Engineer: The target is beta-ureidopropionase from Pseudomonadota: MQCVLGIRWYDCVVTGQASHAGPTPMRLRQDALQVATRIMQEVVAIAGRSEEGRGTVGSVQVWPNSRNVVPGEVSFSIDMRNLSDALVDEMDRQLRAFIAEVEWESGLQVVLKQVSHYPAAPFDAECQQAIADAAQRLGYPARPIVSGAGHDAVYMSYLAPTGMIFIPCKDGISHNEIEYASPEHVAAGANVLLQVMLQYARPV

The starting nanobody, numbered sequentially along its chain: QLQLVESGGGLVQAGGSMRLSCAASGTIDDYLFGWHRQAPGKQRELVAKIKDDKPTYDDSVKGRFTISRDNTKNTVYLQMNSLKVEDTAVYYCAALQLGVYPSHYWGQGTQVTVSS

Predicted complex (target, then binder):
Amino acid sequence: MQCVLGIRWYDCVVTGQASHAGPTPMRLRQDALQVATRIMQEVVAIAGRSEEGRGTVGSVQVWPNSRNVVPGEVSFSIDMRNLSDALVDEMDRQLRAFIAEVEWESGLQVVLKQVSHYPAAPFDAECQQAIADAAQRLGYPARPIVSGAGHDAVYMSYLAPTGMIFIPCKDGISHNEIEYASPEHVAAGANVLLQVMLQYARPV
Amino acid sequence: QLQLVESGGGLVQAGGSMRLSCAASGTIDDYLFGWHRQAPGKQRELVAKIKDDKPTYDDSVKGRFTISRDNTKNTVYLQMNSLKVEDTAVYYCAALQLGVYPSHYWGQGTQVTVSS
Repeated sequence: MQCVLGIRWYDCVVTGQASHAGPTPMRLRQDALQVATRIMQEVVAIAGRSEEGRGTVGSVQVWPNSRNVVPGEVSFSIDMRNLSDALVDEMDRQLRAFIAEVEWESGLQVVLKQVSHYPAAPFDAECQQAIADAAQRLGYPARPIVSGAGHDAVYMSYLAPTGMIFIPCKDGISHNEIEYASPEHVAAGANVLLQVMLQYARPV
Repeated sequence: QLQLVESGGGLVQAGGSMRLSCAASGTIDDYLFGWHRQAPGKQRELVAKIKDDKPTYDDSVKGRFTISRDNTKNTVYLQMNSLKVEDTAVYYCAALQLGVYPSHYWGQGTQVTVSS
């Protein structure tokens, strides 16, 4: 595994004014949802400016959430990820600049609150190479991968040179009660780990 | 902080023309500029903006109003032609600084009154 992506989470609230969809002319509306959708689209656009960028709006709540009412408030989540903390910082800057422009244009208040961040964790190149070499010597297919999820090895990477070995699971399911890896895949992963341990345990 | 001062407002007959000016207290090279207006009992609305020398207009004024900027004079203009009574409002010059800490700046406003 080459790295674990840096992650930043936000809560975003757009405040407008609820009004009835029939009698309220378009030019008089303070439509919180229309403004929120502009921000949601920009999250995806920001993520698409880099190969490994991720941008997700995973939850949305609309008030009063009625078919015939112009929304007065929209809350939604933002999850942004990238290869390095510097890249995530650039995504954050772009998001805040766009929000400032949307507020300035629309006159609607937008509150963006960062609620969490997780630093990016590059893994050690020498450990990665040792894993790849062991897999090749044992005749196993292997490739480098990037993880967008948090792992305990992220914290180990701050303390010592660190690498990770991933094995295929049934249907790609992990962290679920039906998680399964075949005995053959478990054995392959264990054999690769053993060869790397033997390499690092040799006298110098 | 950037200070903005509007001028050029006043009374004009419907069908007439007027030019608003917005003088900035400093260099405007890195700012997005716009004109907002607020009619009595109504909400402030964006009328025109200029970003990277590309203007954008609200549909109600498209083809009648022109926004421009002169960076050597640190001034932004709004040329208003074919004025209608509905254009009566207080017009505000506004700026957005897009750097690391985006900031909004507003002028005090200038009254435009279009008589029938």

All structures and binding effects here come from computation rather than measurement.

The first round is His104Arg. The binder's histidine hydrogen-bonds to the backbone of target Ala100 and rests against Glu103 and Trp104. What happens?

Analyst: The mutation is expected to reduce affinity, so the starting design remains the incumbent. The variant cannot be placed reliably on the target. Arginine may be too long for this spot.

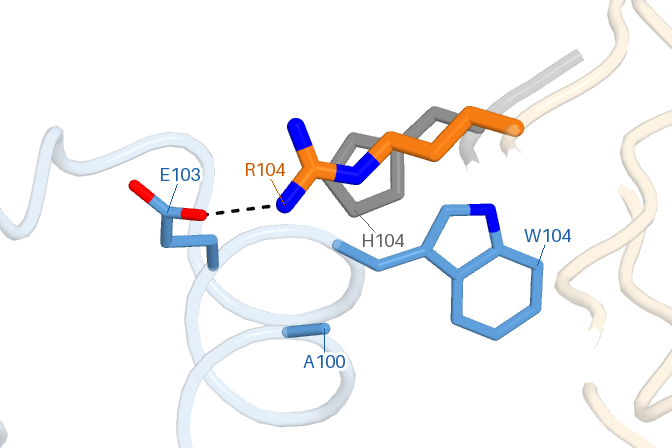
His104Arg is shown with the old side chain gray, the new one orange, and target Ala100, Glu103 and Trp104 blue. These views use one predicted model apiece and draw its polar contacts as dashes; a bond that most other predictions lack is treated as absent in the text.

Engineer: What about Leu32Asp, Lys51Ala and Leu96Gln? Both leucines touch target Glu101 and Trp104, Leu96 also meets target Ala100, and the lysine forms a salt bridge with Glu101.

Analyst: This is a poorer predicted binder, with no dependable binding geometry. Making two hydrophobic contacts polar while removing a salt bridge probably costs too much.

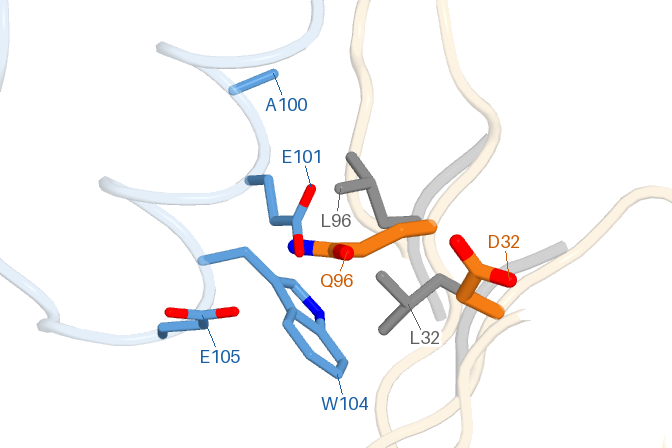
Leu96Gln and Leu32Asp are overlaid on the earlier pose beside target Ala100, Glu101, Trp104 and Glu105.

Engineer: Next come Asp29Ala, Lys51Arg and His104Ser. Asp29 has no lasting contact, Lys51 pairs with target Glu101, and His104 meets target Ala100, Glu103 and Trp104.

Analyst: Together they are expected to enhance affinity, and all three enter the incumbent. Arg51 keeps the salt bridge. Ser104 loses the hydrogen bond and only grazes target Trp104, but binder Trp106 now lies against that ring. The smaller serine may make room for this, though its effect is not isolated.

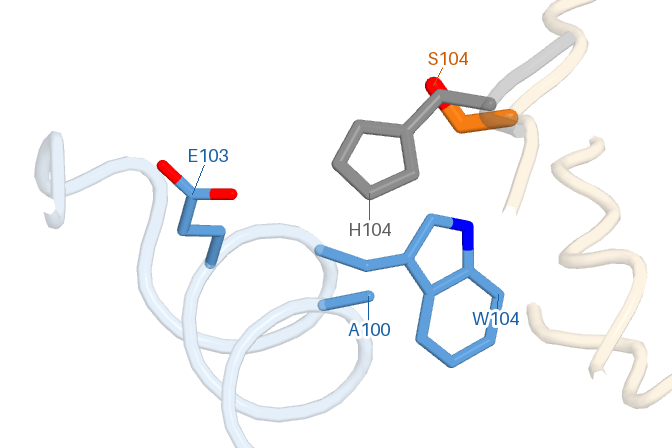
His104Ser appears with target Ala100, Glu103 and Trp104.

Engineer: How do Leu32Arg and Lys49Glu fare? Leu32 touches target Glu101 and Trp104, while Lys49 lies against Trp104 and forms salt bridges with target Glu101 and Glu105.

Analyst: They are expected to reduce affinity sharply, and no reliable pose emerges. Glutamate at 49 would face two acids, which likely repel it, and arginine at 32 puts a charge into a hydrophobic contact.

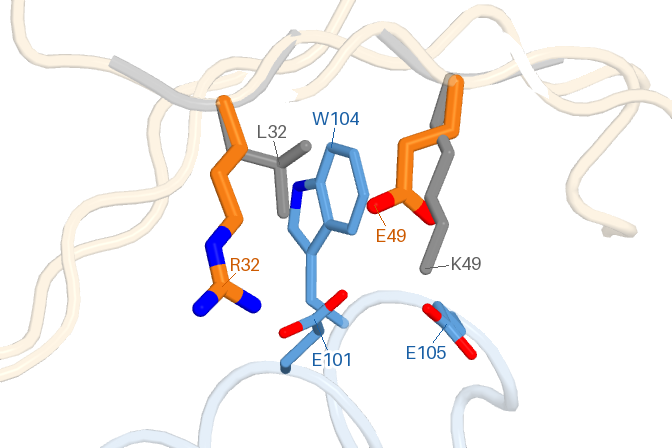
Lys49Glu and Leu32Arg are superimposed on the earlier pose near target Glu101, Trp104 and Glu105.

Engineer: And Ala94Pro, Leu98Glu and Ser104Gly? Ala94 sits against target Trp104, Ser104 brushes the same residue, and Leu98 just reaches target Ala97.

Analyst: The result is a poorer predicted binder whose placement is uncertain. Proline restricts the backbone and glycine loosens it, so either could disturb the shape of the CDR3 loop.

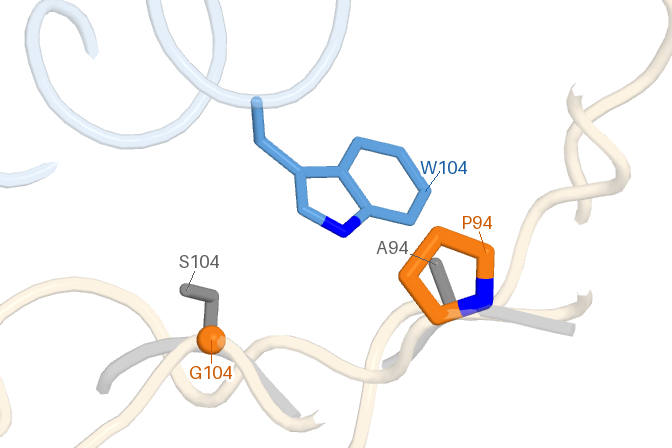
Ala94Pro and Ser104Gly are laid over the earlier pose beside target Trp104.

Engineer: This round has Ser103Glu alone, at a binder position with no persistent target contact.

Analyst: Predicted affinity is essentially unchanged, and the incumbent keeps serine. The glutamate finds no steady partner either, which probably explains why the added charge matters little.

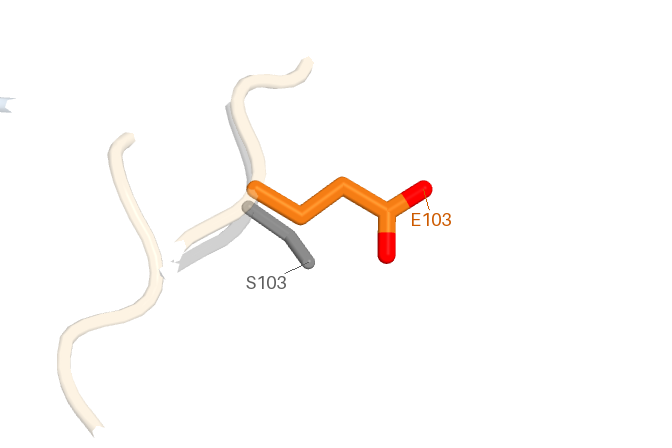
Ser103Glu is shown with no target residue near enough to draw.

Engineer: Now take Gly34Tyr, Arg51Tyr and Ser104Met. Gly34 and Ser104 lightly touch target Trp104, and Arg51 pairs with target Glu101.

Analyst: That makes a much poorer predicted binder, without a trustworthy pose. Tyrosine cannot replace the salt bridge, and larger residues at 34 and 104 may crowd the target's tryptophan.

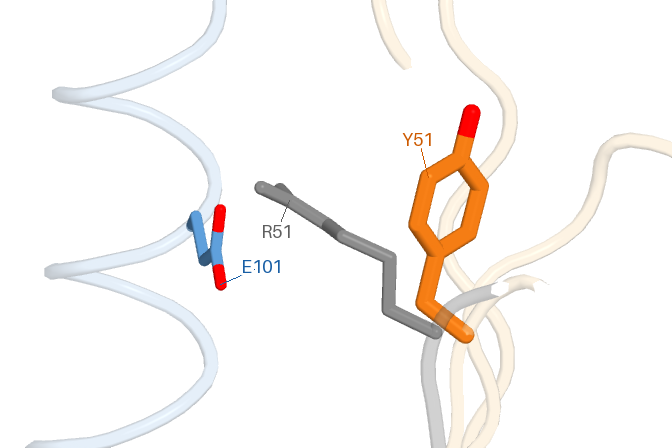
Arg51Tyr is overlaid on the earlier pose next to target Glu101.

Engineer: What does Phe33Met do? The binder's phenylalanine makes only glancing contact with target Trp104.

Analyst: It is expected to enhance affinity and joins the incumbent. Methionine touches Trp104 just as lightly, so the contacts do not explain the gain, although it belongs to this mutation alone.

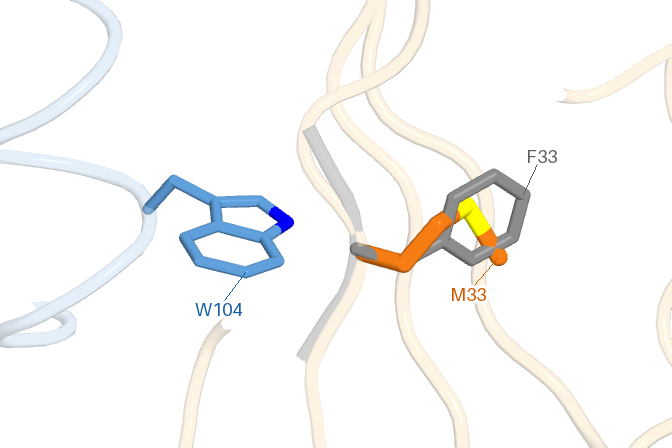
Phe33Met is drawn with target Trp104.

Engineer: Consider Arg51Tyr, Ala95Phe and Leu96Gln. Arg51 bridges to target Glu101, Ala95 grazes target Trp104, and Leu96 covers target Ala100, Glu101 and Trp104.

Analyst: These are expected to reduce affinity greatly. The new contacts are uncertain, but the lost charge pair, the added bulk at 95 and a polar replacement for leucine could all contribute.

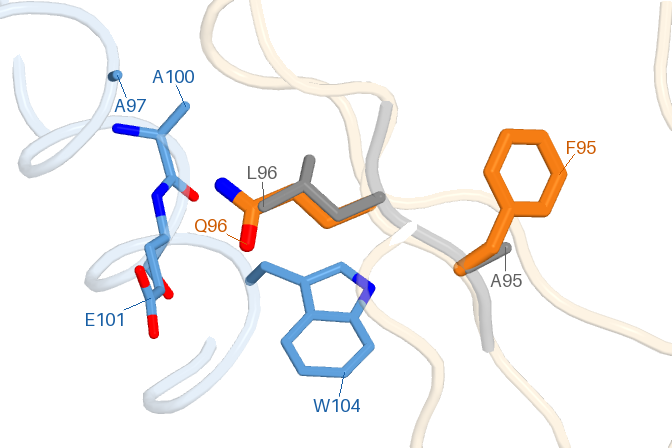
Leu96Gln and Ala95Phe are set on the earlier pose with target Ala97, Ala100, Glu101 and Trp104.

Engineer: What of Leu32Ile, Gly34Asn and Leu96Phe? The leucines share target Glu101 and Trp104, Leu96 also touches target Ala100, and Gly34 skims Trp104.

Analyst: The variant is a far poorer predicted binder and has no well-defined placement. Positions 34 and 96 both grow, so I suspect they leave too little space for the target's tryptophan.

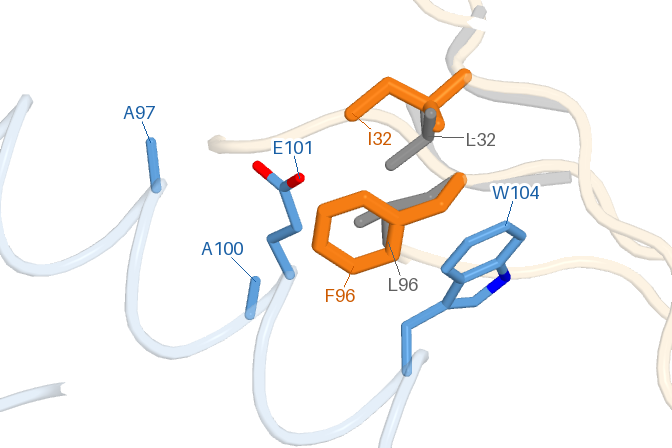
Leu96Phe and Leu32Ile are mapped onto the earlier pose by target Ala97, Ala100, Glu101 and Trp104.

Engineer: The next round combines Leu32Ile, Asp53Thr and Tyr101Pro. Of these binder residues, only Leu32 has steady contacts, with target Glu101 and Trp104.

Analyst: This is a better predicted binder and becomes the incumbent. Ile32 keeps both contacts, which suggests it was not the main problem in the previous round. Binder Val100 gains contact with target Arg93, while binder Leu46 loses target Trp104. Proline may set the loop in a shape that presents Val100, but the three mutations cannot be separated.

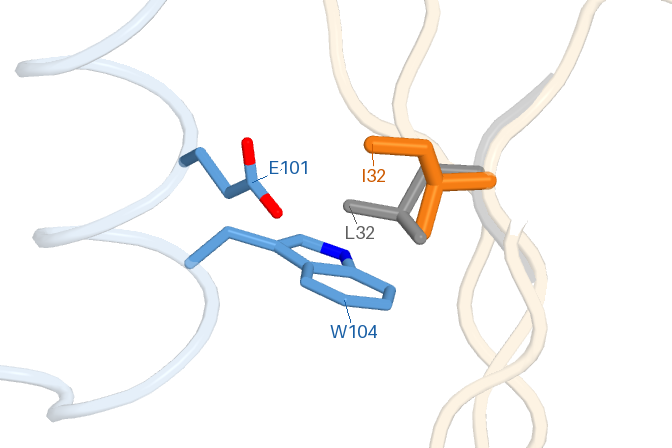
Leu32Ile appears beside target Glu101 and Trp104.

Engineer: How about Leu98Val and Pro102Phe? Leu98 now rests on target Ala97, and Pro102 on target Ala100.

Analyst: The pair is expected to reduce affinity substantially, and the pose becomes unreliable. Alanines let a loop lie close to a helix, so phenylalanine may be too bulky here, while valine may not reach.

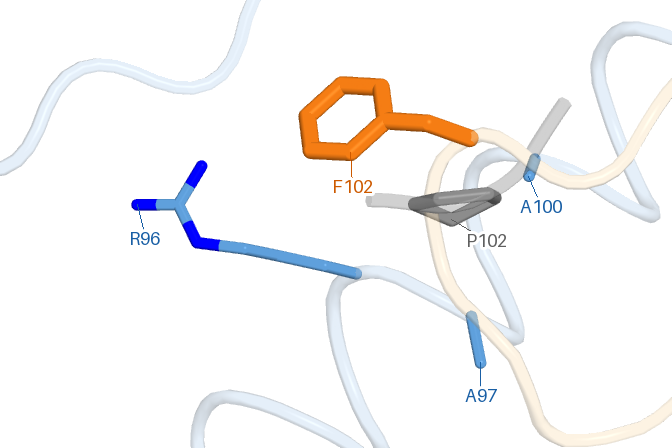
Pro102Phe is shown with target Arg96, Ala97 and Ala100.

Engineer: And Arg51Lys with Leu98Tyr? The arginine pairs with target Glu101, and the leucine contacts target Ala97.

Analyst: They give a poorer predicted binder. Yet Lys51 keeps the salt bridge, and Tyr98 keeps the Ala97 contact while adding a hydrogen bond to Glu101. The contacts do not account for the loss, and an extra hydrogen bond is no guarantee of improvement.

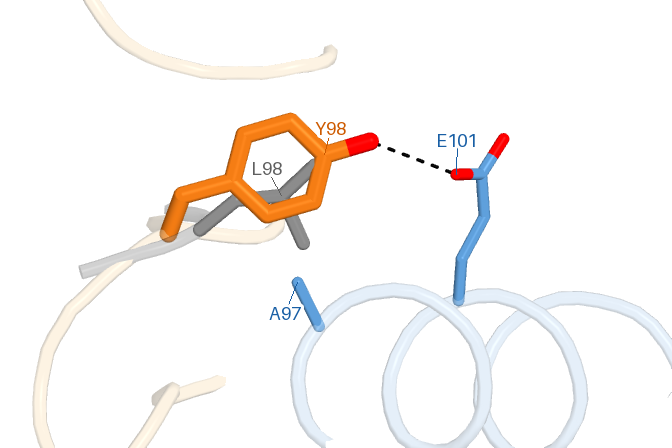
Leu98Tyr is drawn beside target Ala97 and Glu101.

Engineer: Then come Arg51Gly, Ala94Val and Leu98Tyr, whose original residues meet target Glu101, Trp104 and Ala97, respectively.

Analyst: This set is expected to reduce affinity markedly, with no clear binding arrangement. Glycine removes the salt bridge, and branched valine may intrude on the space that Trp104 occupies.

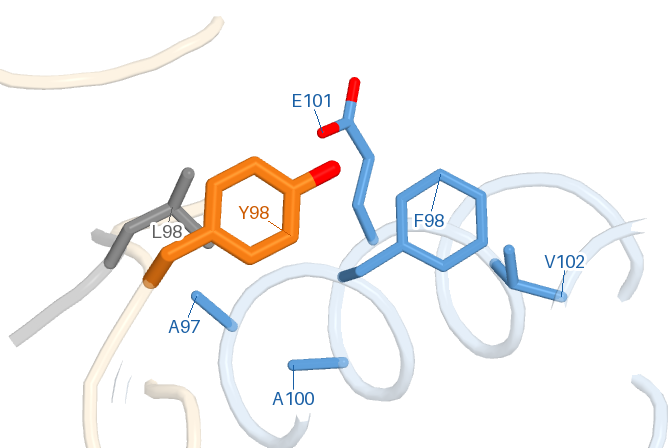
Leu98Tyr is overlaid on the earlier pose among target Ala97, Phe98, Ala100, Glu101 and Val102.

Engineer: What follows from Arg51Asn, Ala95Tyr and Pro102Asp? Arg51 pairs with target Glu101, Ala95 brushes target Trp104, and Pro102 sits on target Ala100.

Analyst: A much poorer predicted binder results, and its contacts cannot be trusted. Likely causes are the missing positive charge, a large ring at 95, and an acid facing the target alanine's methyl group.

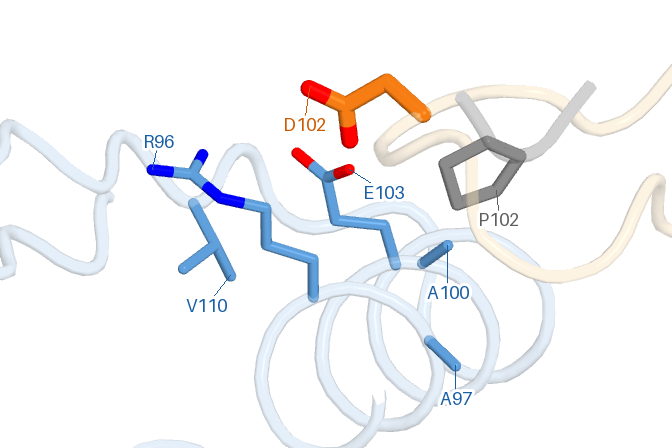
Pro102Asp is placed on the earlier pose near target Arg96, Ala97, Ala100 and Glu103.

Engineer: Next are Arg51Glu, Asp52Gly and Gln97Arg. Only Arg51 has a regular partner, target Glu101.

Analyst: They are expected to reduce affinity by a wide margin. Glu51 now sits close to target Glu101, and binder Ile32 loses its contact with that residue. Gly52 and Arg97 make no steady contacts, so turning attraction into repulsion is the likeliest cause.

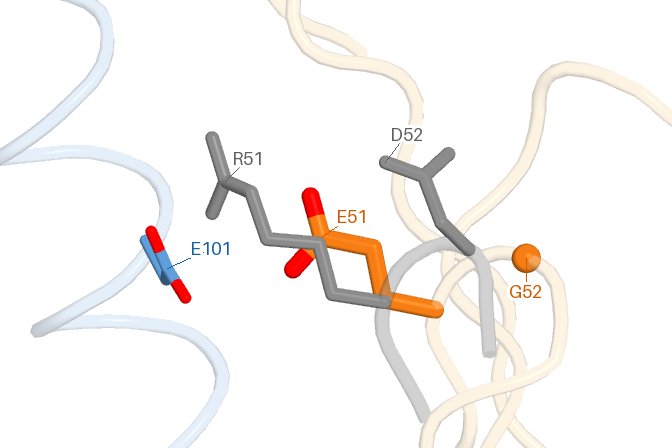
Arg51Glu and Asp52Gly appear with target Glu101.

Engineer: What about Ala29Ser and Val100Tyr? Ala29 has no stable contact, and Val100 leans on target Arg93.

Analyst: The variant is a better predicted binder, so both mutations pass into the incumbent. Tyr100 lies against target Asp92, Arg93 and Arg96 and hydrogen-bonds to Asp92. Binder Pro102 also gains contact with Arg96. Since Ser29 remains unengaged, tyrosine probably supplies the benefit: its ring suits arginine side chains, and its hydroxyl suits an acid.

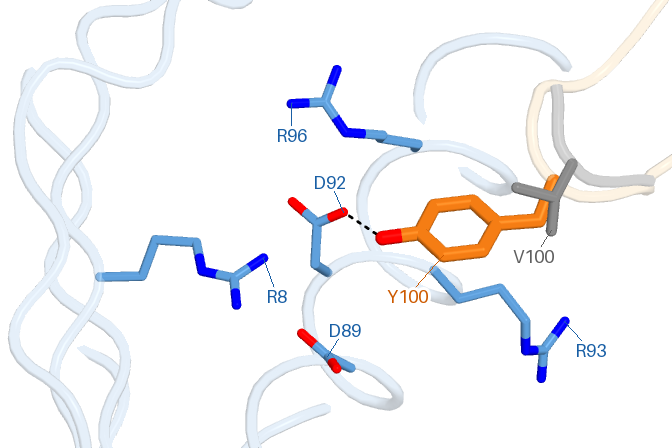
Val100Tyr is shown among target Arg8, Asp89, Asp92, Arg93 and Arg96.

Engineer: And Asp52Gly, Tyr100Gly and Pro101Glu? Tyr100 holds target Asp92, Arg93 and Arg96, while the other two lack steady partners.

Analyst: These are expected to reduce affinity, so the incumbent stands. None of the new residues engages the target consistently. Binder Pro102 loses target Arg96, although binder Lys42 gains target Leu28. Removing the tyrosine probably explains most of the decline.

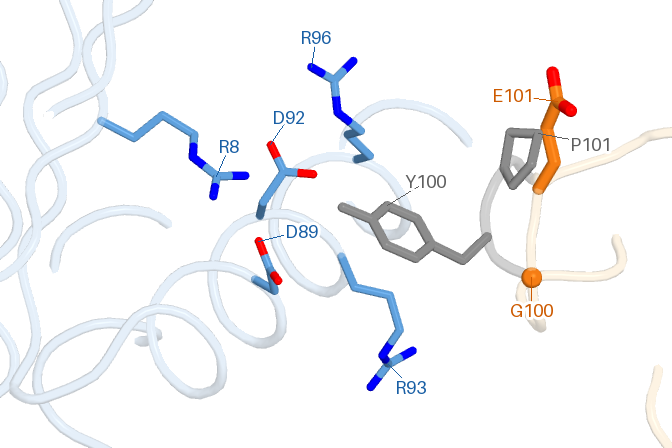
Tyr100Gly and Pro101Glu are drawn with target Arg8, Asp89, Asp92, Arg93 and Arg96.

Engineer: Which design comes out best overall?

Analyst: The incumbent, which differs from the start by Asp29Ser, Leu32Ile, Phe33Met, Lys51Arg, Asp53Thr, Val100Tyr, Tyr101Pro and His104Ser. It is a far better predicted binder than the starting nanobody, with moderate confidence in its modelled interface.

Its sequence is: QLQLVESGGGLVQAGGSMRLSCAASGTISDYIMGWHRQAPGKQRELVAKIRDTKPTYDDSVKGRFTISRDNTKNTVYLQMNSLKVEDTAVYYCAALQLGYPPSSYWGQGTQVTVSS

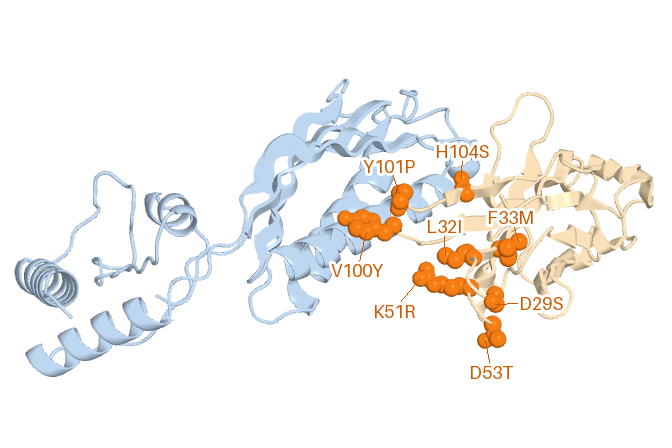
The whole final complex shows the target in pale blue and the binder in pale orange, with side chains that differ from the start as orange spheres.

Engineer: So what does this target want from a binder?

Analyst: The predictions favor a close fit around Trp104 on the target's helix, supplied by binder Ile32, Ala94, Leu96 and Trp106, with His36 hydrogen-bonding to its backbone. They favor positive side chains facing the neighboring acids: binder Lys49 for target Glu101 and Glu105, and binder Arg51 for Glu101. Further along the helix, they favor binder Leu98 and Pro102 against target Ala97 and Ala100, and a tyrosine at binder position 100 across target Asp92, Arg93 and Arg96. Methionine at binder position 33 also helps, for no evident reason.

They argue against acids at binder positions 49 and 51, losing the charge at 51, polar replacements at 32 and 96, and added bulk at 34, 94, 95, 102 or 104. Most of those warnings come from combined mutations, so the overall pattern is firmer than the verdict on any one position.